Target, a DUF2785 domain-containing protein from Psychrobacillus: MQLKTILREWQNEKGDLDNLEEVIKEMLINIGSVDEELRDSLIYSTFYQLIENNKLSNSLMVKILDVCLSEEYLFKGIGEQDTDTVFTRSFSSLVIALIVEKDKTKEFLDKQQLEEVYKKTTTYLQSEKDVRGYVEGKGWAHSIAHGADLFESIISHPSNDILHAEEWLNVIKACIWRDTVLQDDEDERLIFAVEAMIEKGLPEEMLVEWVHNFESLLEAKLKEQNRIVFYKYRSNVMNFLKSLYFRLTYLDQNIHTQHQIKKTLKNLHEAMYKRE

Starting design, a 65-residue minibinder: MEIFKNVNFRPMNATLFLHYLKEFRREQQRQGYVGEEGEREIQALKREAWRLWQQAQREVEEEER

Backbone model:
Amino acid sequence: MQLKTILREWQNEKGDLDNLEEVIKEMLINIGSVDEELRDSLIYSTFYQLIENNKLSNSLMVKILDVCLSEEYLFKGIGEQDTDTVFTRSFSSLVIALIVEKDKTKEFLDKQQLEEVYKKTTTYLQSEKDVRGYVEGKGWAHSIAHGADLFESIISHPSNDILHAEEWLNVIKACIWRDTVLQDDEDERLIFAVEAMIEKGLPEEMLVEWVHNFESLLEAKLKEQNRIVFYKYRSNVMNFLKSLYFRLTYLDQNIHTQHQIKKTLKNLHEAMYKRE
Amino acid sequence: MEIFKNVNFRPMNATLFLHYLKEFRREQQRQGYVGEEGEREIQALKREAWRLWQQAQREVEEEER
């Protein structure tokens, strides 16, 4: 029976997943399928339902996690741009996020496993080069948004200490500090990771300084004499800071950060449009 | 259910919907739905949201034919 048929019938409550481990194996083999319905609506949503409804043993969830963290999954073709390997990386990161979220309550991952998830996630986000959102005929890749979802799950996990906050902010910076423009709400998804840092106790002065530092970073980038590339970096930073500013106003939080964002945006504007 | 009456599920693909559910759970926990009882109530609400989302997706697919 074809995997699509099995998963559709299960989701419509017209069948059972007989041979669950074999179905999971087929879902993993096809996790990066270019068929949007299979990858997204069927495989990912079935992983969600199985994990959320406690249908998987702890040992099976660990096996799924280990596969998704591997060189053949999260890092498959890492560094490639405009290829189909992005779908495997992006949807592996989503499944990892589901398992990390479940571990917050079931506590089935040990210290070594949690450290591996943390290190591989941060390495992945600093390494991903394919930032496409929607891909015509194949659906959403959305690697940075999905990686942001995973990163938020890691930050909010009780095993991870706010003492790593500087490293976490550097990972957020790496996601936006690039020569390709993020166009499909990746900034909004990354900001959920920043909110998780705030909820975990991120010192406001650290976030204020992080925002301010973009002024010198963009000044240095401008001096590199590649204006086309400079505008890509500038666009990502300005869009992120605008989105962050408004998110903080919605939350009525971090007033000093809000003031710094306005000041930084004004200074970045005046660097290009200053009048005598 | 009234808690979802103003939510537009029609434009959400599976990944956006599941992100919505993640943030929904967090918001319910902030409002005091915690412990075993709170978790059961959150799961029941998530099942209802899932049903509504699936119905919205079937309606969108039918309209596109």

The site on the target was mostly helical. It combined a nonpolar patch (Tyr44, Tyr48, Phe91, Leu94) with many acidic residues, including Asp40, Glu52, Glu101, Asp149 and Glu152. The binder's first helix lay across this surface, and its second helix met the target around Tyr48, Gln49 and Glu52.

All structures and outcomes here were computed, and none was confirmed by experiment. Each round made one or more replacements in the template, meaning the best design so far, and was judged against it.

## Round 1: W50N

With W50N, in the binder's second helix, predicted binding suffered badly. Trp50 had rested against target Tyr48 and Gln49, and with asparagine there the binder could not be placed reliably. A small polar amide probably could not stand in for the broad indole surface. The template kept Trp50.

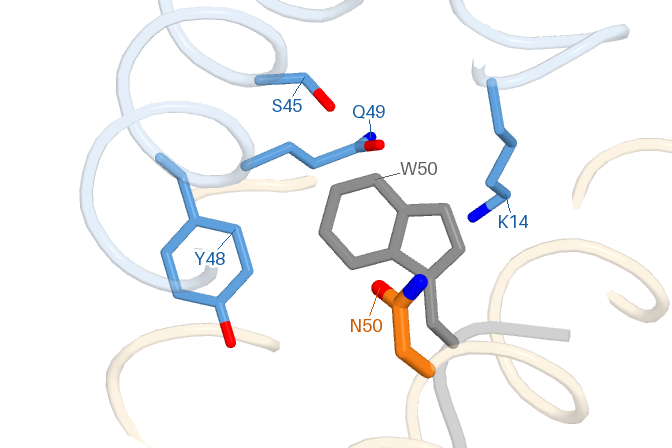
W50N beside target Lys14, Ser45, Tyr48 and Gln49, with the old side chain gray, the new one orange and target residues blue. Throughout, dashed lines are the polar contacts of just the one model drawn; only those that persist from model to model count as bonds in the text.

## Round 2: K46E

K46E, also in the second helix, was expected to weaken binding. Binder Lys46 had formed a salt bridge with target Glu52. The variant's bound position was uncertain, but reversing the charge would plausibly turn that attraction into repulsion. The replacement was dropped.

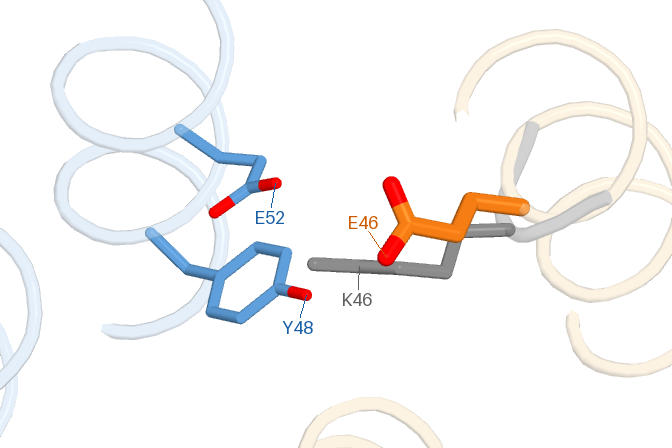
K46E with target Tyr48 and Glu52.

## Round 3: H19E

When H19E was modeled in the first helix, the complex was greatly destabilized. Binder His19 had hydrogen-bonded to target Asp149 and lain against Arg189 and Phe192. No dependable arrangement emerged for the glutamate variant. A carboxylate near Asp149 was probably unfavorable despite the neighboring arginine, and the template stayed unchanged.

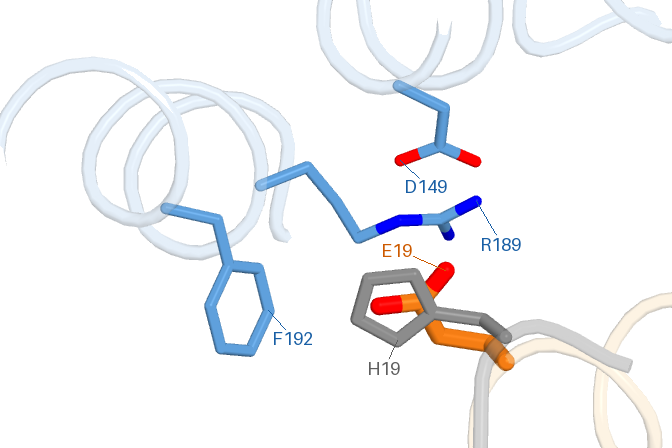
H19E with target Asp149, Arg189 and Phe192.

## Round 4: R26H and Q43H

With R26H in the first helix and Q43H in the second, computed binding suffered. Binder Arg26 had formed salt bridges with target Glu101 and Glu152 and a hydrogen bond with Ser156, although it sat near the like-charged Lys104. Binder Gln43 had only grazed target Glu52.

The variant's contacts could not be established. Histidine, shorter and mostly neutral, seemed a poor substitute for arginine among these acids, but the effects of the replacements could not be separated. Neither was kept.

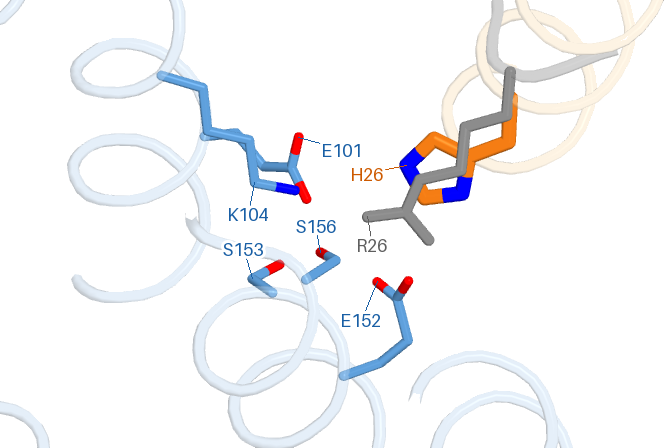
R26H with target Glu101, Lys104, Glu152, Ser153 and Ser156.

## Round 5: H19L and E23R

H19L and E23R, a turn apart on the first helix, were together expected to improve binding. Binder Glu23 had held a negative charge close to target Glu152. Arg23 formed a salt bridge with that residue instead and preserved the contact with target Phe192. Binder Leu19 still leaned on target Arg189, but gave up the histidine's contact with Phe192 and its hydrogen bond to Asp149.

Turning repulsion into attraction was a plausible source of the gain, though the leucine may also have contributed. Both replacements entered the template.

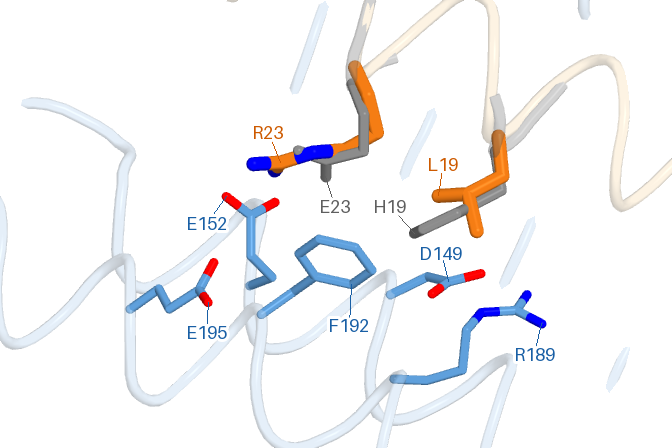
H19L and E23R with target Asp149, Glu152, Arg189, Phe192 and Glu195.

## Round 6: L18I

When L18I was modeled, the complex was stabilized. Leucine and isoleucine at this first-helix position both nestled against target Tyr44 and Tyr48, so the contacts did not explain the difference. Isoleucine branches closer to the backbone and may have fitted the rings better. Ile18 was carried forward.

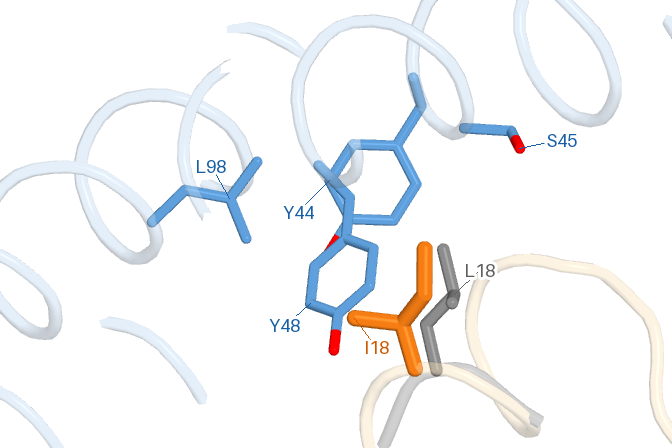
L18I with target Tyr44, Ser45, Tyr48 and Leu98.

## Round 7: T15L

With T15L, near the start of the first helix, predicted binding fell sharply. The side chain of binder Thr15 had touched target Tyr44 and Phe91. Leucine kept Tyr44 but exchanged Phe91 for Leu94 and His146. It may have been too bulky for the helix to seat well, even among largely nonpolar neighbors. Thr15 stayed.

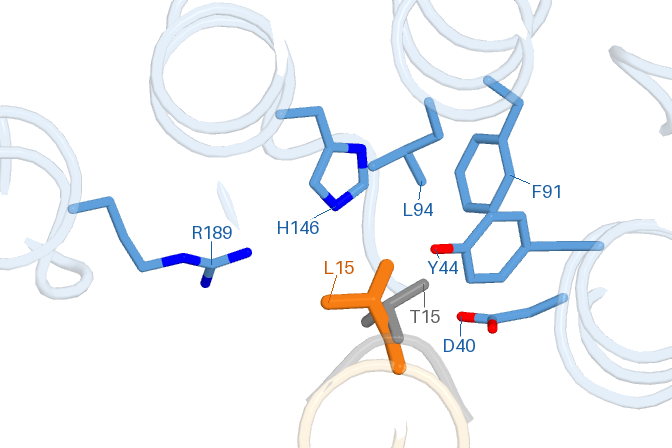
T15L with target Asp40, Tyr44, Phe91, Leu94, His146 and Arg189.

## Round 8: Q54K

Q54K, in the second helix, was expected to strengthen binding. Binder Gln54 had scarcely reached target Gln11, whereas lysine made a hydrogen bond to it. The longer, flexible side chain probably brought a donor within range of the amide. Lys54 joined the template.

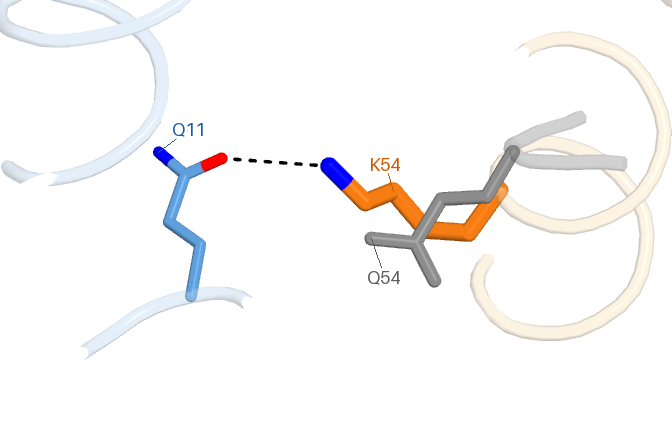
Q54K with target Gln11.

## Round 9: T15S

When T15S was modeled, the complex was essentially unaffected. Binder Ser15 retained the backbone hydrogen bond to target Asp40 and the contact with Tyr44. It lost target Phe91 but added a side-chain hydrogen bond to Asp40. These changes may have offset each other, suggesting that either small hydroxyl residue suited the position. The template kept threonine.

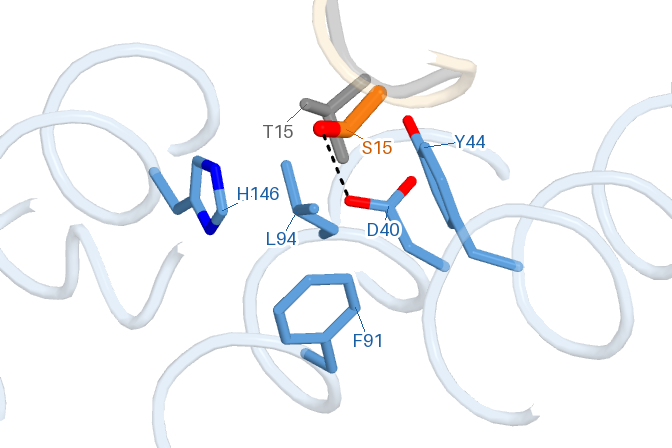
T15S with target Asp40, Tyr44, Phe91, Leu94 and His146.

## Round 10: N13P

With N13P, in the loop before the first helix, computed binding weakened. Both asparagine and proline only brushed target Asp40 and Trp140. Elsewhere, binder Ala14 gained a backbone hydrogen bond to target Asp40, while binder Glu39 lost contact with target Thr105.

These shifts offered no clear explanation. Asparagine often caps the start of a helix, and a rigid proline might have altered that geometry. The replacement was discarded.

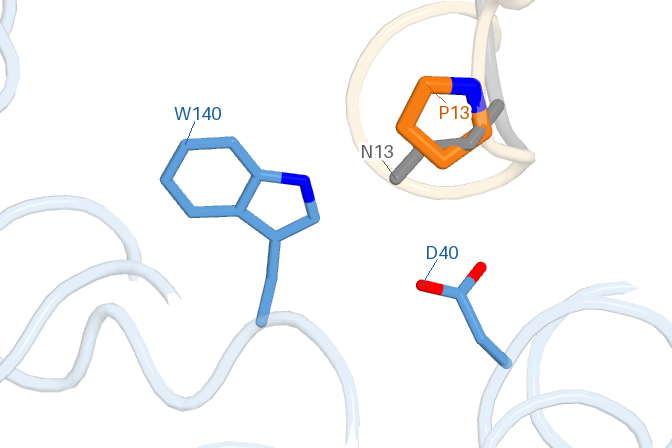
N13P with target Asp40 and Trp140.

## Round 11: W50M

W50M was expected to leave binding about as it was. Like tryptophan, methionine lay against target Tyr48 and Gln49. Binder Lys54 also gained hydrogen bonds to target Gln49 and the backbone of Gln11, without a net benefit. Set beside W50N, this suggested that position 50 needed a sizable nonpolar side chain, though not necessarily a ring. Trp50 remained.

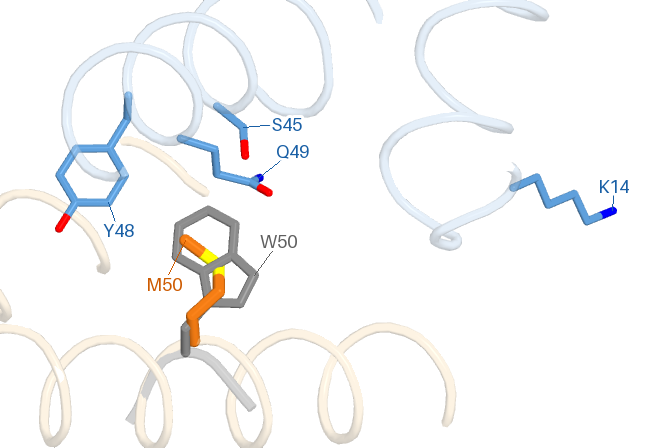
W50M with target Lys14, Ser45, Tyr48 and Gln49.

## Round 12: N6K

When N6K was modeled, the stability of the complex hardly changed. Position 6 lay in a loop near the binder's amino terminus, where neither residue engaged the target consistently. Extra positive charge apparently offered little without a partner. The template kept Asn6.

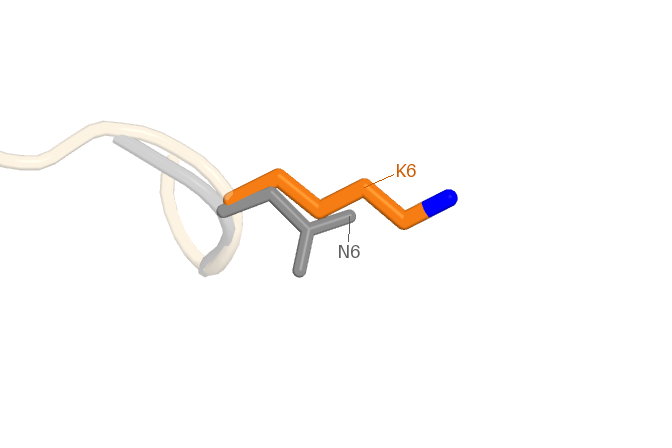
N6K, with no target residue near enough to be drawn.

## Round 13: I18Y

With I18Y, predicted binding suffered severely. Binder Tyr18 still met target Tyr44 and Tyr48, and it both touched and hydrogen-bonded to Ser45. Binder Thr15 gained contact with target Leu94 but lost its backbone hydrogen bond to Asp40. Also lost were the salt bridge from binder Arg25 to target Glu101 and the contact of binder Glu39 with target Thr105.

The large ring probably shifted the binder, costing more along the interface than it gained locally. Ile18 was retained.

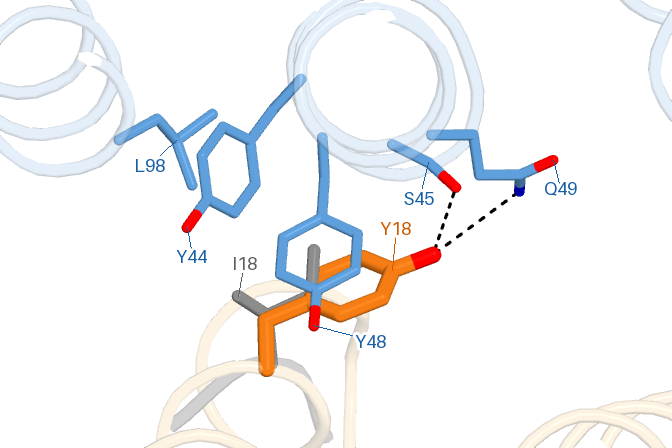
I18Y with target Tyr44, Ser45, Tyr48, Gln49 and Leu98.

## Round 14: I18L

I18L, a return to the starting residue, was expected to weaken binding greatly. Target Tyr44 and Tyr48 were again the partners of either side chain, leaving the size of the loss unexplained. Its direction agreed with round 6 and pointed to a preference for isoleucine's shape. The template was unchanged.

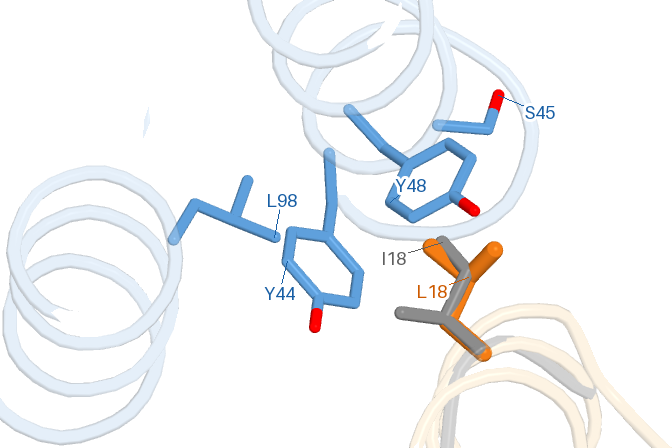
I18L with target Tyr44, Ser45, Tyr48 and Leu98.

## Round 15: W50Q

When W50Q was modeled, the complex was destabilized. Binder Gln50 lost the tryptophan's contact with target Tyr48 and only skimmed Gln49. Glutamine is about as long as the tolerated methionine, so polarity seemed a likelier cause than reach. Trp50 was kept.

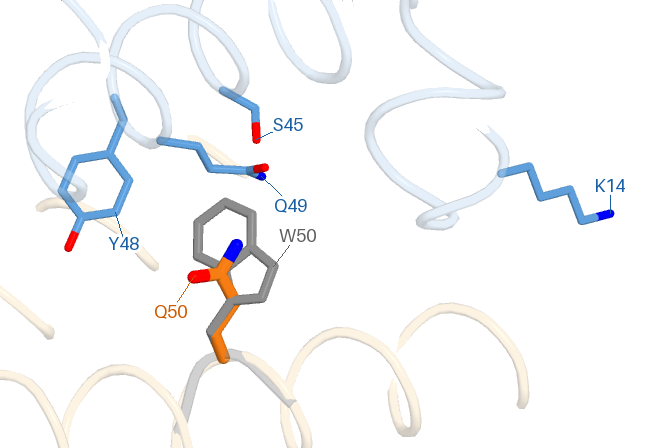
W50Q with target Lys14, Ser45, Tyr48 and Gln49.

## The resulting design

The best design was the template established in round 8: MEIFKNVNFRPMNATLFILYLKRFRREQQRQGYVGEEGEREIQALKREAWRLWKQAQREVEEEER

It carried L18I, H19L, E23R and Q54K. It was predicted to bind far better than the starting design, and its interface was modeled with confidence.

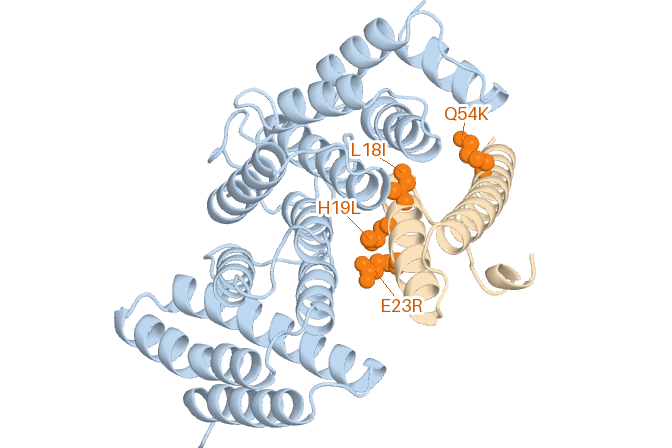
The whole final complex, with the target pale blue, the binder pale orange and the side chains that differ from the start as orange spheres.

## What the predictions favored

On the binder's first helix, the predictions favored a close fit to the target's aromatic patch. That meant threonine or serine at 15, beside target Asp40 and Tyr44, and isoleucine at 18, against Tyr44 and Tyr48. Farther along, binder Lys22, Arg23, Arg25, Arg26 and Arg30 met the acidic surface formed by target Glu101, Glu152 and Glu199. Arg23 was favored together with Leu19, while the roles of positions 22, 25 and 30 rested on modeled contacts alone.

On the second helix, the predictions favored lysine at 46 for target Glu52, tryptophan or methionine at 50 for Tyr48 and Gln49, and lysine at 54 for Gln11.

The binder changes they disfavored were glutamate at 19 or 46, polar amides at 50, leucine at 15, leucine or tyrosine at 18, proline at 13, and histidines at 26 and 43 together.